# Nanobody variants against cytochrome b-c1 complex subunit 7

The target is cytochrome b-c1 complex subunit 7 from Pezizales.

Target sequence: MSLAPVKNMLQKVWSTRTGSILREKYKDLAGYRKIGLLGDDLISEEDPVVQQALKRLPPKASYDRVYRMRRAMQCSLSHTLLPPNEQTKPEEDIPYLQPYINELLREKAEREELDALSKRK

Starting nanobody, numbered sequentially along the chain: EVQLVESGGGLVQPGGSLRLSCAASGRTSSLGFYGWFRQAPGQEREFVALINTNIDITDYSDSAKGRFTISRDNAKNTVYLQMNSLKPEDTGVYFCAAKKSVSSATDYWGQGTQVTVSS

None of these binders has been made or assayed, so all structures and binding effects are computed predictions.

## 1. Ile57Leu + Asp107Ser

Ile57Leu + Asp107Ser leaves predicted affinity essentially unchanged, and the starting design remains the current lead. In CDR2, leucine packs against target Val66 as isoleucine does. In CDR3, Ser107 gives up the aspartate's contact with target Leu77 and only grazes target Ser76.

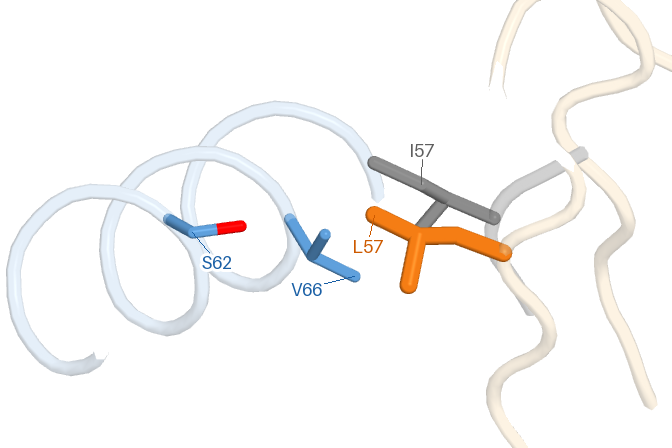
Ile57Leu near target Ser62 and Val66, with the old side chain gray, the new one orange and target residues blue. Here and below, any dashes link polar atoms that lie close in one sampled model; the text goes by what most predictions agree on, which may be fewer bonds.

## 2. Gly35Thr + Asn52His

Gly35Thr + Asn52His is predicted to bind about as well as the current lead and is not kept. Thr35 in CDR1 loses the glycine's marginal contact with target Met73. In CDR2, His52 trades a hydrogen bond to target Glu45 for glancing contacts with Glu45 and Met69, suggesting that this bond is dispensable.

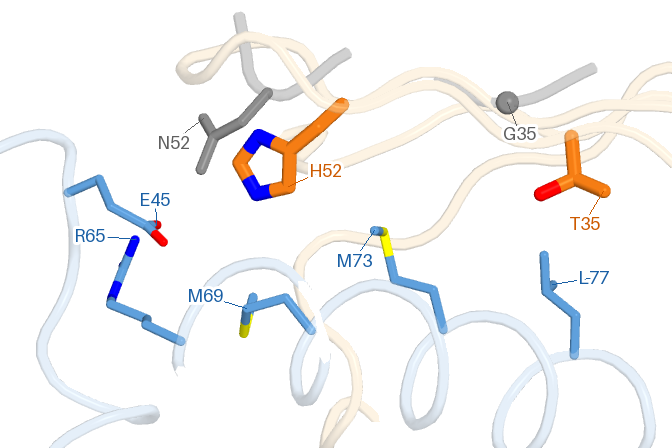
Gly35Thr + Asn52His with target Glu45, Arg65, Met69, Met73 and Leu77.

## 3. Phe33Ala + Asn54Ser

Phe33Ala + Asn54Ser is predicted to impair binding and is dropped. In the current lead, Phe33 in CDR1 lies against target Met69, and Asn54 in CDR2 against target Glu45. Shortening both side chains plausibly removes packing, but the variant cannot be placed reliably on the target.

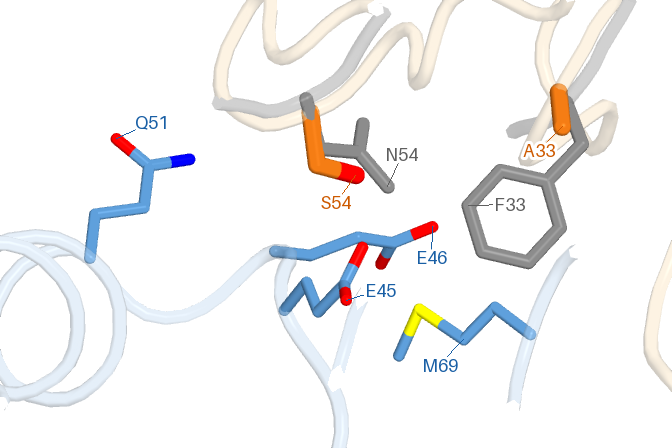
Phe33Ala + Asn54Ser laid onto the earlier design's pose, with target Glu45, Glu46, Gln51 and Met69.

## 4. Ile55Val + Ser103Ile

With Ile55Val + Ser103Ile, predicted affinity is higher, and this variant becomes the current lead. Val55 in CDR2 retains contact with target Gln51 and Leu54. In CDR3, where serine only brushes target Leu42, Ile103 packs against both Leu42 and Tyr32, although binder Lys99 leaves target Met73. The added hydrophobic contact may help, but neither mutation is tested alone.

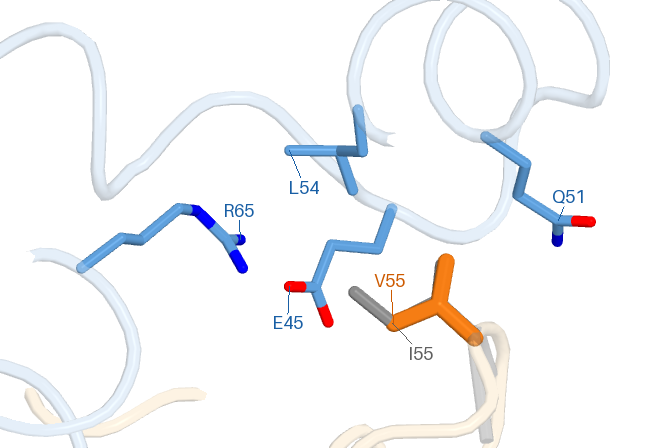
Ile55Val with target Glu45, Gln51, Leu54 and Arg65.

## 5. Asn54Tyr + Thr58Phe

Asn54Tyr + Thr58Phe is expected to hurt binding and is set aside. Within CDR2, Asn54 now sits against target Glu45, Glu46 and Gln51, while Thr58 hardly reaches target Val66. The aromatic rings may be too bulky here, though no dependable pose is available to show it.

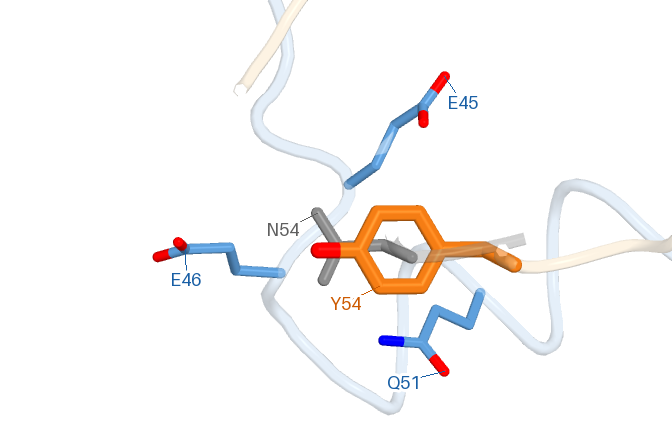
Asn54Tyr with target Glu45, Glu46 and Gln51.

## 6. Phe33Arg + Tyr34Gln

Phe33Arg + Tyr34Gln is predicted to bind far worse and is discarded. The variant's placement is uncertain, but it puts a charge where Phe33 meets the nonpolar target residues Met69 and Met73. Binder Tyr34 has no consistent target contact, so any effect of replacing it may be indirect.

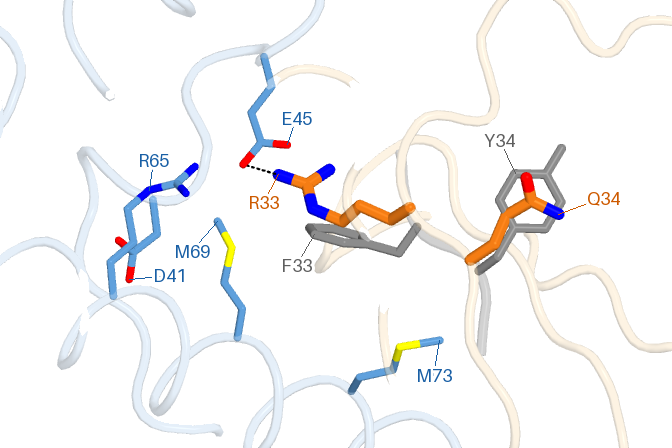
Phe33Arg + Tyr34Gln with target Asp41, Glu45, Arg65, Met69 and Met73.

## 7. Ser29Asn + Val102Met

The modelled interaction gets weaker with Ser29Asn + Val102Met, so the current lead stands. Val102 in CDR3 contacts target Leu37, Met69, Ala72 and Met73, and its backbone hydrogen-bonds to Ser76. Methionine retains only the Met69 and Met73 contacts, suggesting that compact, branched valine fits better. In CDR1, Asn29 also loses a faint contact with target Glu46.

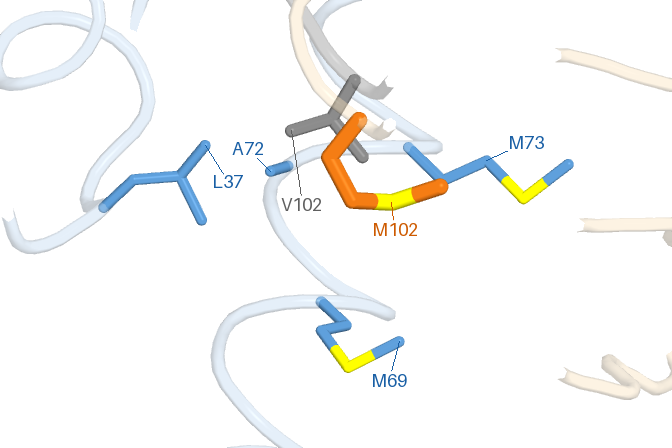
Val102Met with target Leu37, Met69, Ala72 and Met73.

## 8. Leu50Glu + Val55Ile

Leu50Glu + Val55Ile lowers predicted affinity and is not adopted. Both CDR2 positions keep their partners: target Arg70 for residue 50, and target Gln51 and Leu54 for residue 55. Glu50 forms no salt bridge with the arginine, so its charge may be buried without compensation. Elsewhere, binder Val102 loses target Leu37, while binder Tyr60 gains a backbone hydrogen bond to Arg70 and Lys99 regains target Met73.

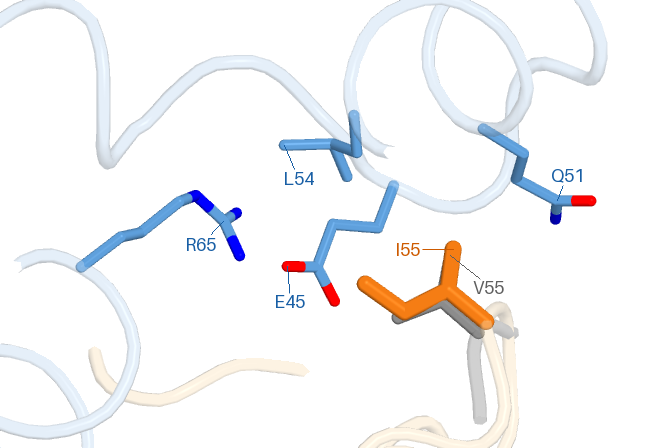
Val55Ile with target Glu45, Gln51, Leu54 and Arg65.

## 9. Ile57Phe

Ile57Phe is predicted to bind worse and is rejected. The ring keeps the contact with target Val66 and adds Met69, and binder Lys99 returns to target Met73. These gains do not explain the result; an aliphatic side chain may simply fit this helix surface better.

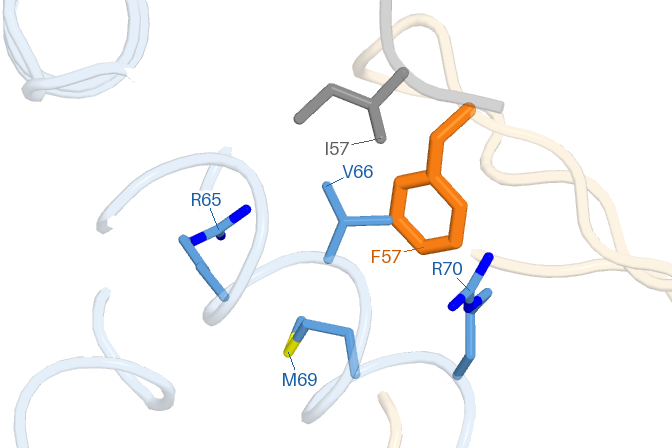
Ile57Phe with target Arg65, Val66, Met69 and Arg70.

## 10. Phe33Val

For Phe33Val, predicted affinity is lower, and the current lead is retained. Valine loses target Met69 and scarcely reaches Met73. Binder Val102 also loses target Ala72, although Lys99 picks up Met73. Since valine is also hydrophobic, position 33 appears to need the size of a ring.

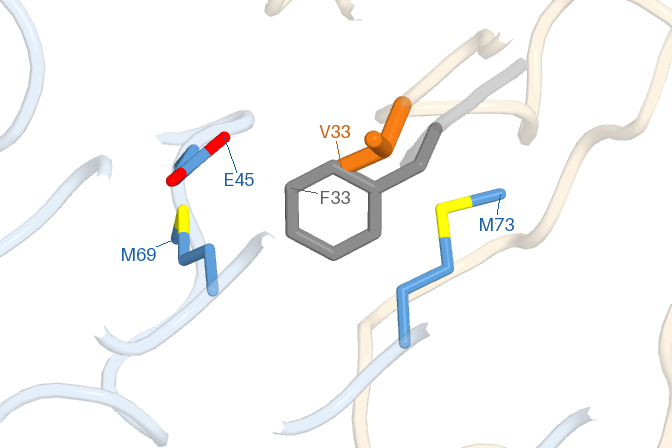
Phe33Val with target Glu45, Met69 and Met73.

## 11. Asn54Arg

Asn54Arg weakens the modelled interaction and is not carried forward. Arginine stays against target Glu45 and Glu46 and forms a salt bridge with the latter, while binder Lys99 gains target Met73. The contact with target Gln51 is lost, however. The new ion pair may not repay the cost of desolvating and ordering a long side chain.

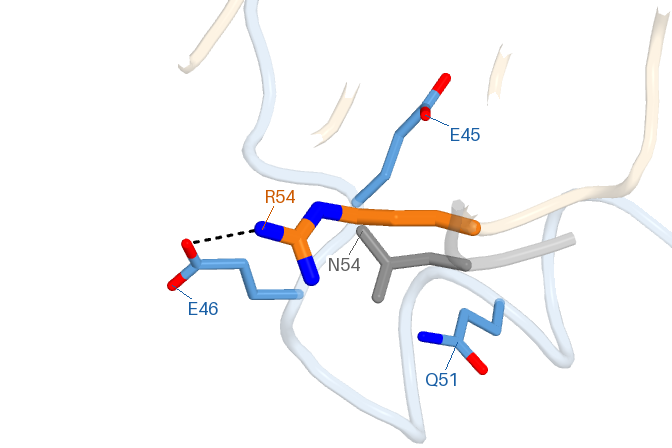
Asn54Arg with target Glu45, Glu46 and Gln51.

## 12. Phe33Pro + Asp107Thr

Phe33Pro + Asp107Thr is predicted to impair binding severely and is dropped. No reliable binding mode emerges. Proline removes the aromatic ring from target Met69 and Met73 and may distort CDR1, while threonine replaces the aspartate lying against target Leu77.

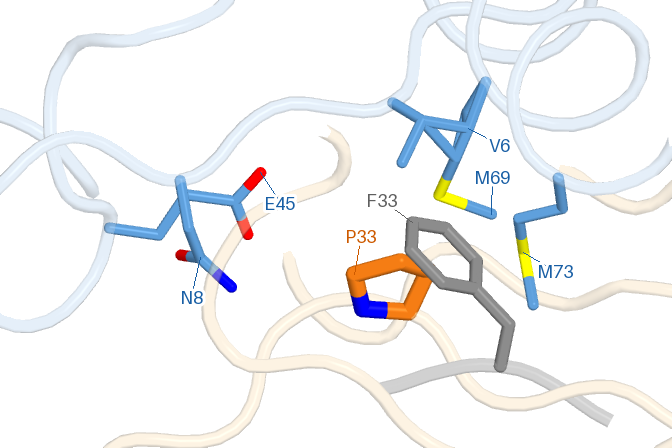
Phe33Pro with target Val6, Asn8, Glu45, Met69 and Met73.

## 13. Ile57Val + Asp107Ala

Ile57Val + Asp107Ala has no appreciable effect on predicted binding, so the current lead stays. Val57 still meets target Val66, whereas Ala107 only skims target Leu77. Binder Tyr60 and Lys99 gain contacts with target Arg70 and Met73, respectively, and Val102 loses target Leu37. As in variant 1, position 57 seems to tolerate aliphatic exchanges, and Asp107 seems to contribute little.

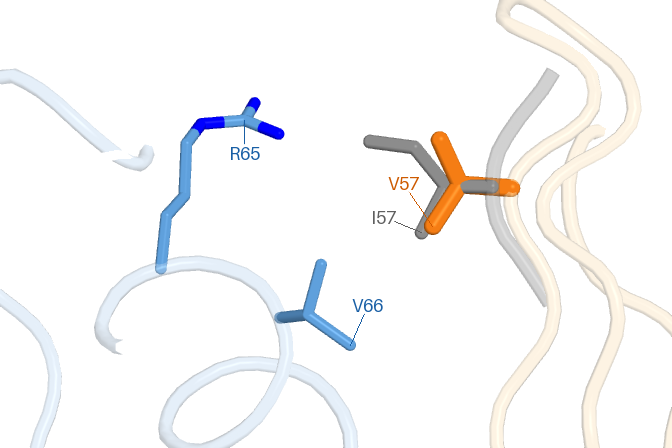
Ile57Val with target Arg65 and Val66.

## 14. Leu50Asp + Val55His

With Leu50Asp + Val55His, the modelled interaction gets much weaker, and the variant is discarded. Polar side chains replace the hydrophobic ones facing target Arg70 (residue 50) and target Gln51 and Leu54 (residue 55). Lost nonpolar packing is a plausible cause, but the pose is too uncertain to check.

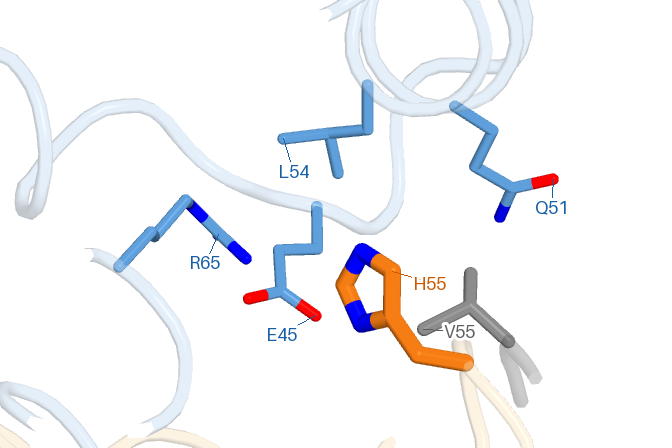
Val55His with target Glu45, Gln51, Leu54 and Arg65.

## 15. Gly32Leu + Asn54Asp

Gly32Leu + Asn54Asp is expected to hurt binding greatly and is not kept. The complex cannot be modelled with confidence. Asp54 would bring a negative charge beside target Glu45 and Glu46, and leucine would add bulk in CDR1 where Gly32 just reaches Glu45. Either could be responsible.

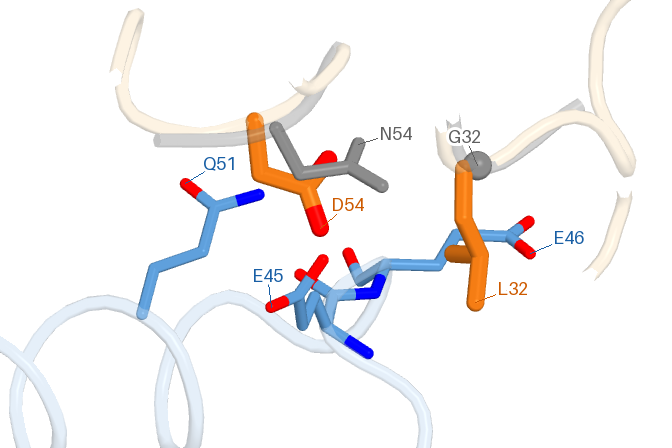
Gly32Leu + Asn54Asp laid onto the earlier design's pose, with target Glu45, Glu46 and Gln51.

## 16. Phe33Trp

Phe33Trp is predicted to improve binding and becomes the current lead. Tryptophan keeps target Met69, leaves Met73, reaches Arg65 and Val66, and hydrogen-bonds to Glu45. The indole's broad face and NH donor plausibly suit this boundary between nonpolar and acidic surface.

The pose also shifts. Binder Ser30 meets target Glu46, Leu50 meets target Met69, and Asn54 exchanges packing for a hydrogen bond with target Glu45. Binder Lys99 loses its hydrogen bond to target Ser76, and Val102 leaves target Ala72.

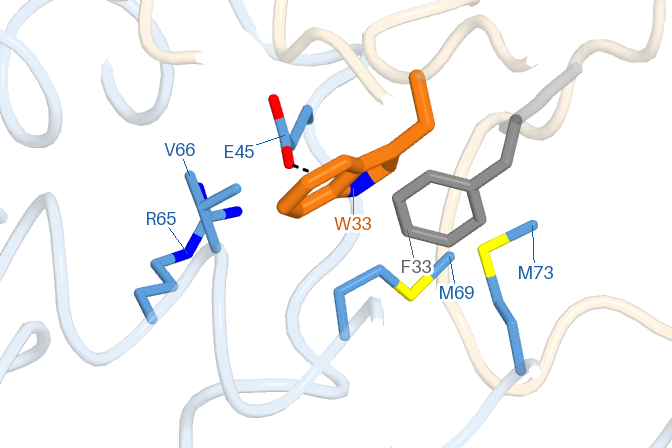
Phe33Trp with target Glu45, Arg65, Val66, Met69 and Met73.

## 17. Asn52Asp + Ile103Ser

Asn52Asp + Ile103Ser is predicted to bind better and takes over as the current lead. Asp52 exchanges the asparagine's hydrogen bond to target Glu45 for a salt bridge with target Arg65. The restored Ser103 stays against target Leu42 and, unlike isoleucine, hydrogen-bonds to its backbone. Binder Ser101 and Val102 gain target Glu45 and Asp41, respectively, while Val55 leaves target Leu54. Both new polar bonds may contribute, but their effects cannot be separated.

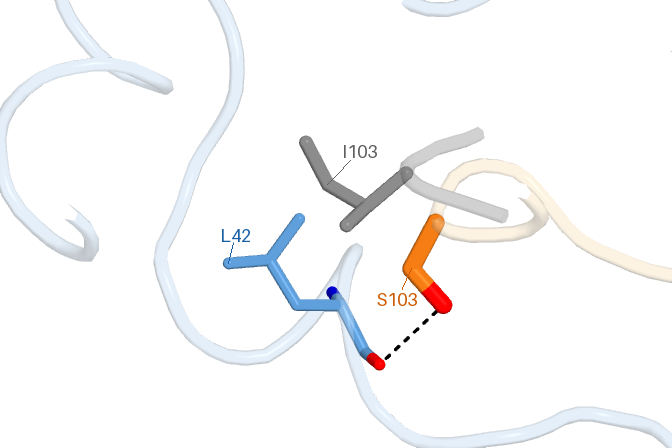
Ile103Ser with target Leu42.

## 18. Val102Gly + Ala105Leu

Predicted affinity is much lower with Val102Gly + Ala105Leu, which is rejected. Glycine forfeits the valine's packing against target Leu37, Asp41 and Met69 and its backbone hydrogen bond to Glu45, bonding instead to the Leu42 backbone. Leu105 in CDR3 reaches target Leu42, where alanine makes no lasting contact.

In the shifted pose, binder Ser101 hydrogen-bonds to the target Glu45 backbone, but Ser103 stops packing against Leu42 and Lys100 loses its salt bridge with target Glu46. Removing the valine may leave the loop without its anchor.

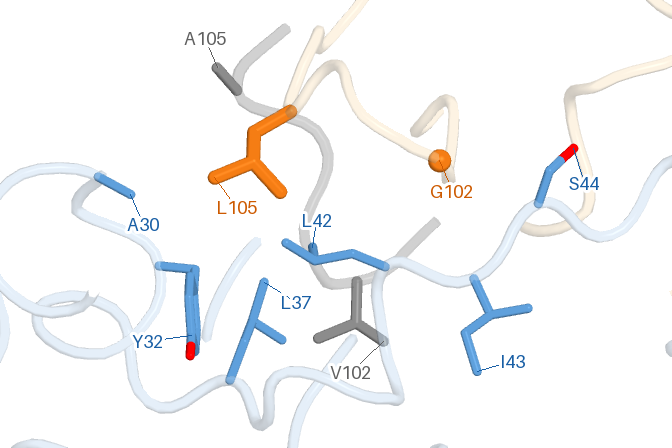
Val102Gly + Ala105Leu, with the old binder laid onto the new pose, near target Tyr32, Leu37, Leu42 and Ile43.

## What the predictions favor

The best design overall is variant 17, which differs from the start by Phe33Trp + Asn52Asp + Ile55Val. It is predicted to bind far better than the starting nanobody, although confidence in its modelled interface is only moderate.

Final sequence: EVQLVESGGGLVQPGGSLRLSCAASGRTSSLGWYGWFRQAPGQEREFVALIDTNVDITDYSDSAKGRFTISRDNAKNTVYLQMNSLKPEDTGVYFCAAKKSVSSATDYWGQGTQVTVSS

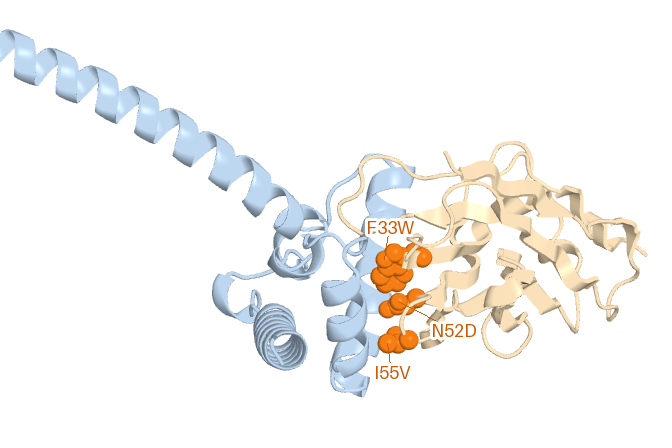
The whole final complex, with the target pale blue, the binder pale orange and side chains that differ from the start as orange spheres.

The predictions favor a large aromatic residue at binder position 33, preferably tryptophan, which covers target Arg65, Val66 and Met69 while hydrogen-bonding to Glu45. Aliphatic side chains suit the surrounding positions: Leu50 against target Met69 and Arg70, Val55 against Lys55, Ile57 against Ser62, Tyr63 and Val66, and Val102 against Leu37, Asp41 and Met69. Binder framework residues Phe37, Phe47 and Trp109, never varied, extend the packing along the target helix from Arg70 to Leu77.

Charges appear useful where they pair precisely: binder Asp52 with target Arg65, Asp59 with target Arg70, and Lys100 with target Glu46. Small polar residues suit positions 54 and 103, with asparagine against target Leu54 and serine bonding to the target Leu42 backbone.

Single mutations argue against valine at binder position 33, phenylalanine at 57 and arginine at 54, despite the extra contacts that the last two make. Paired mutations argue, less conclusively, against other nonaromatic residues at 33, acidic residues at 50 or 54, and replacing Val102.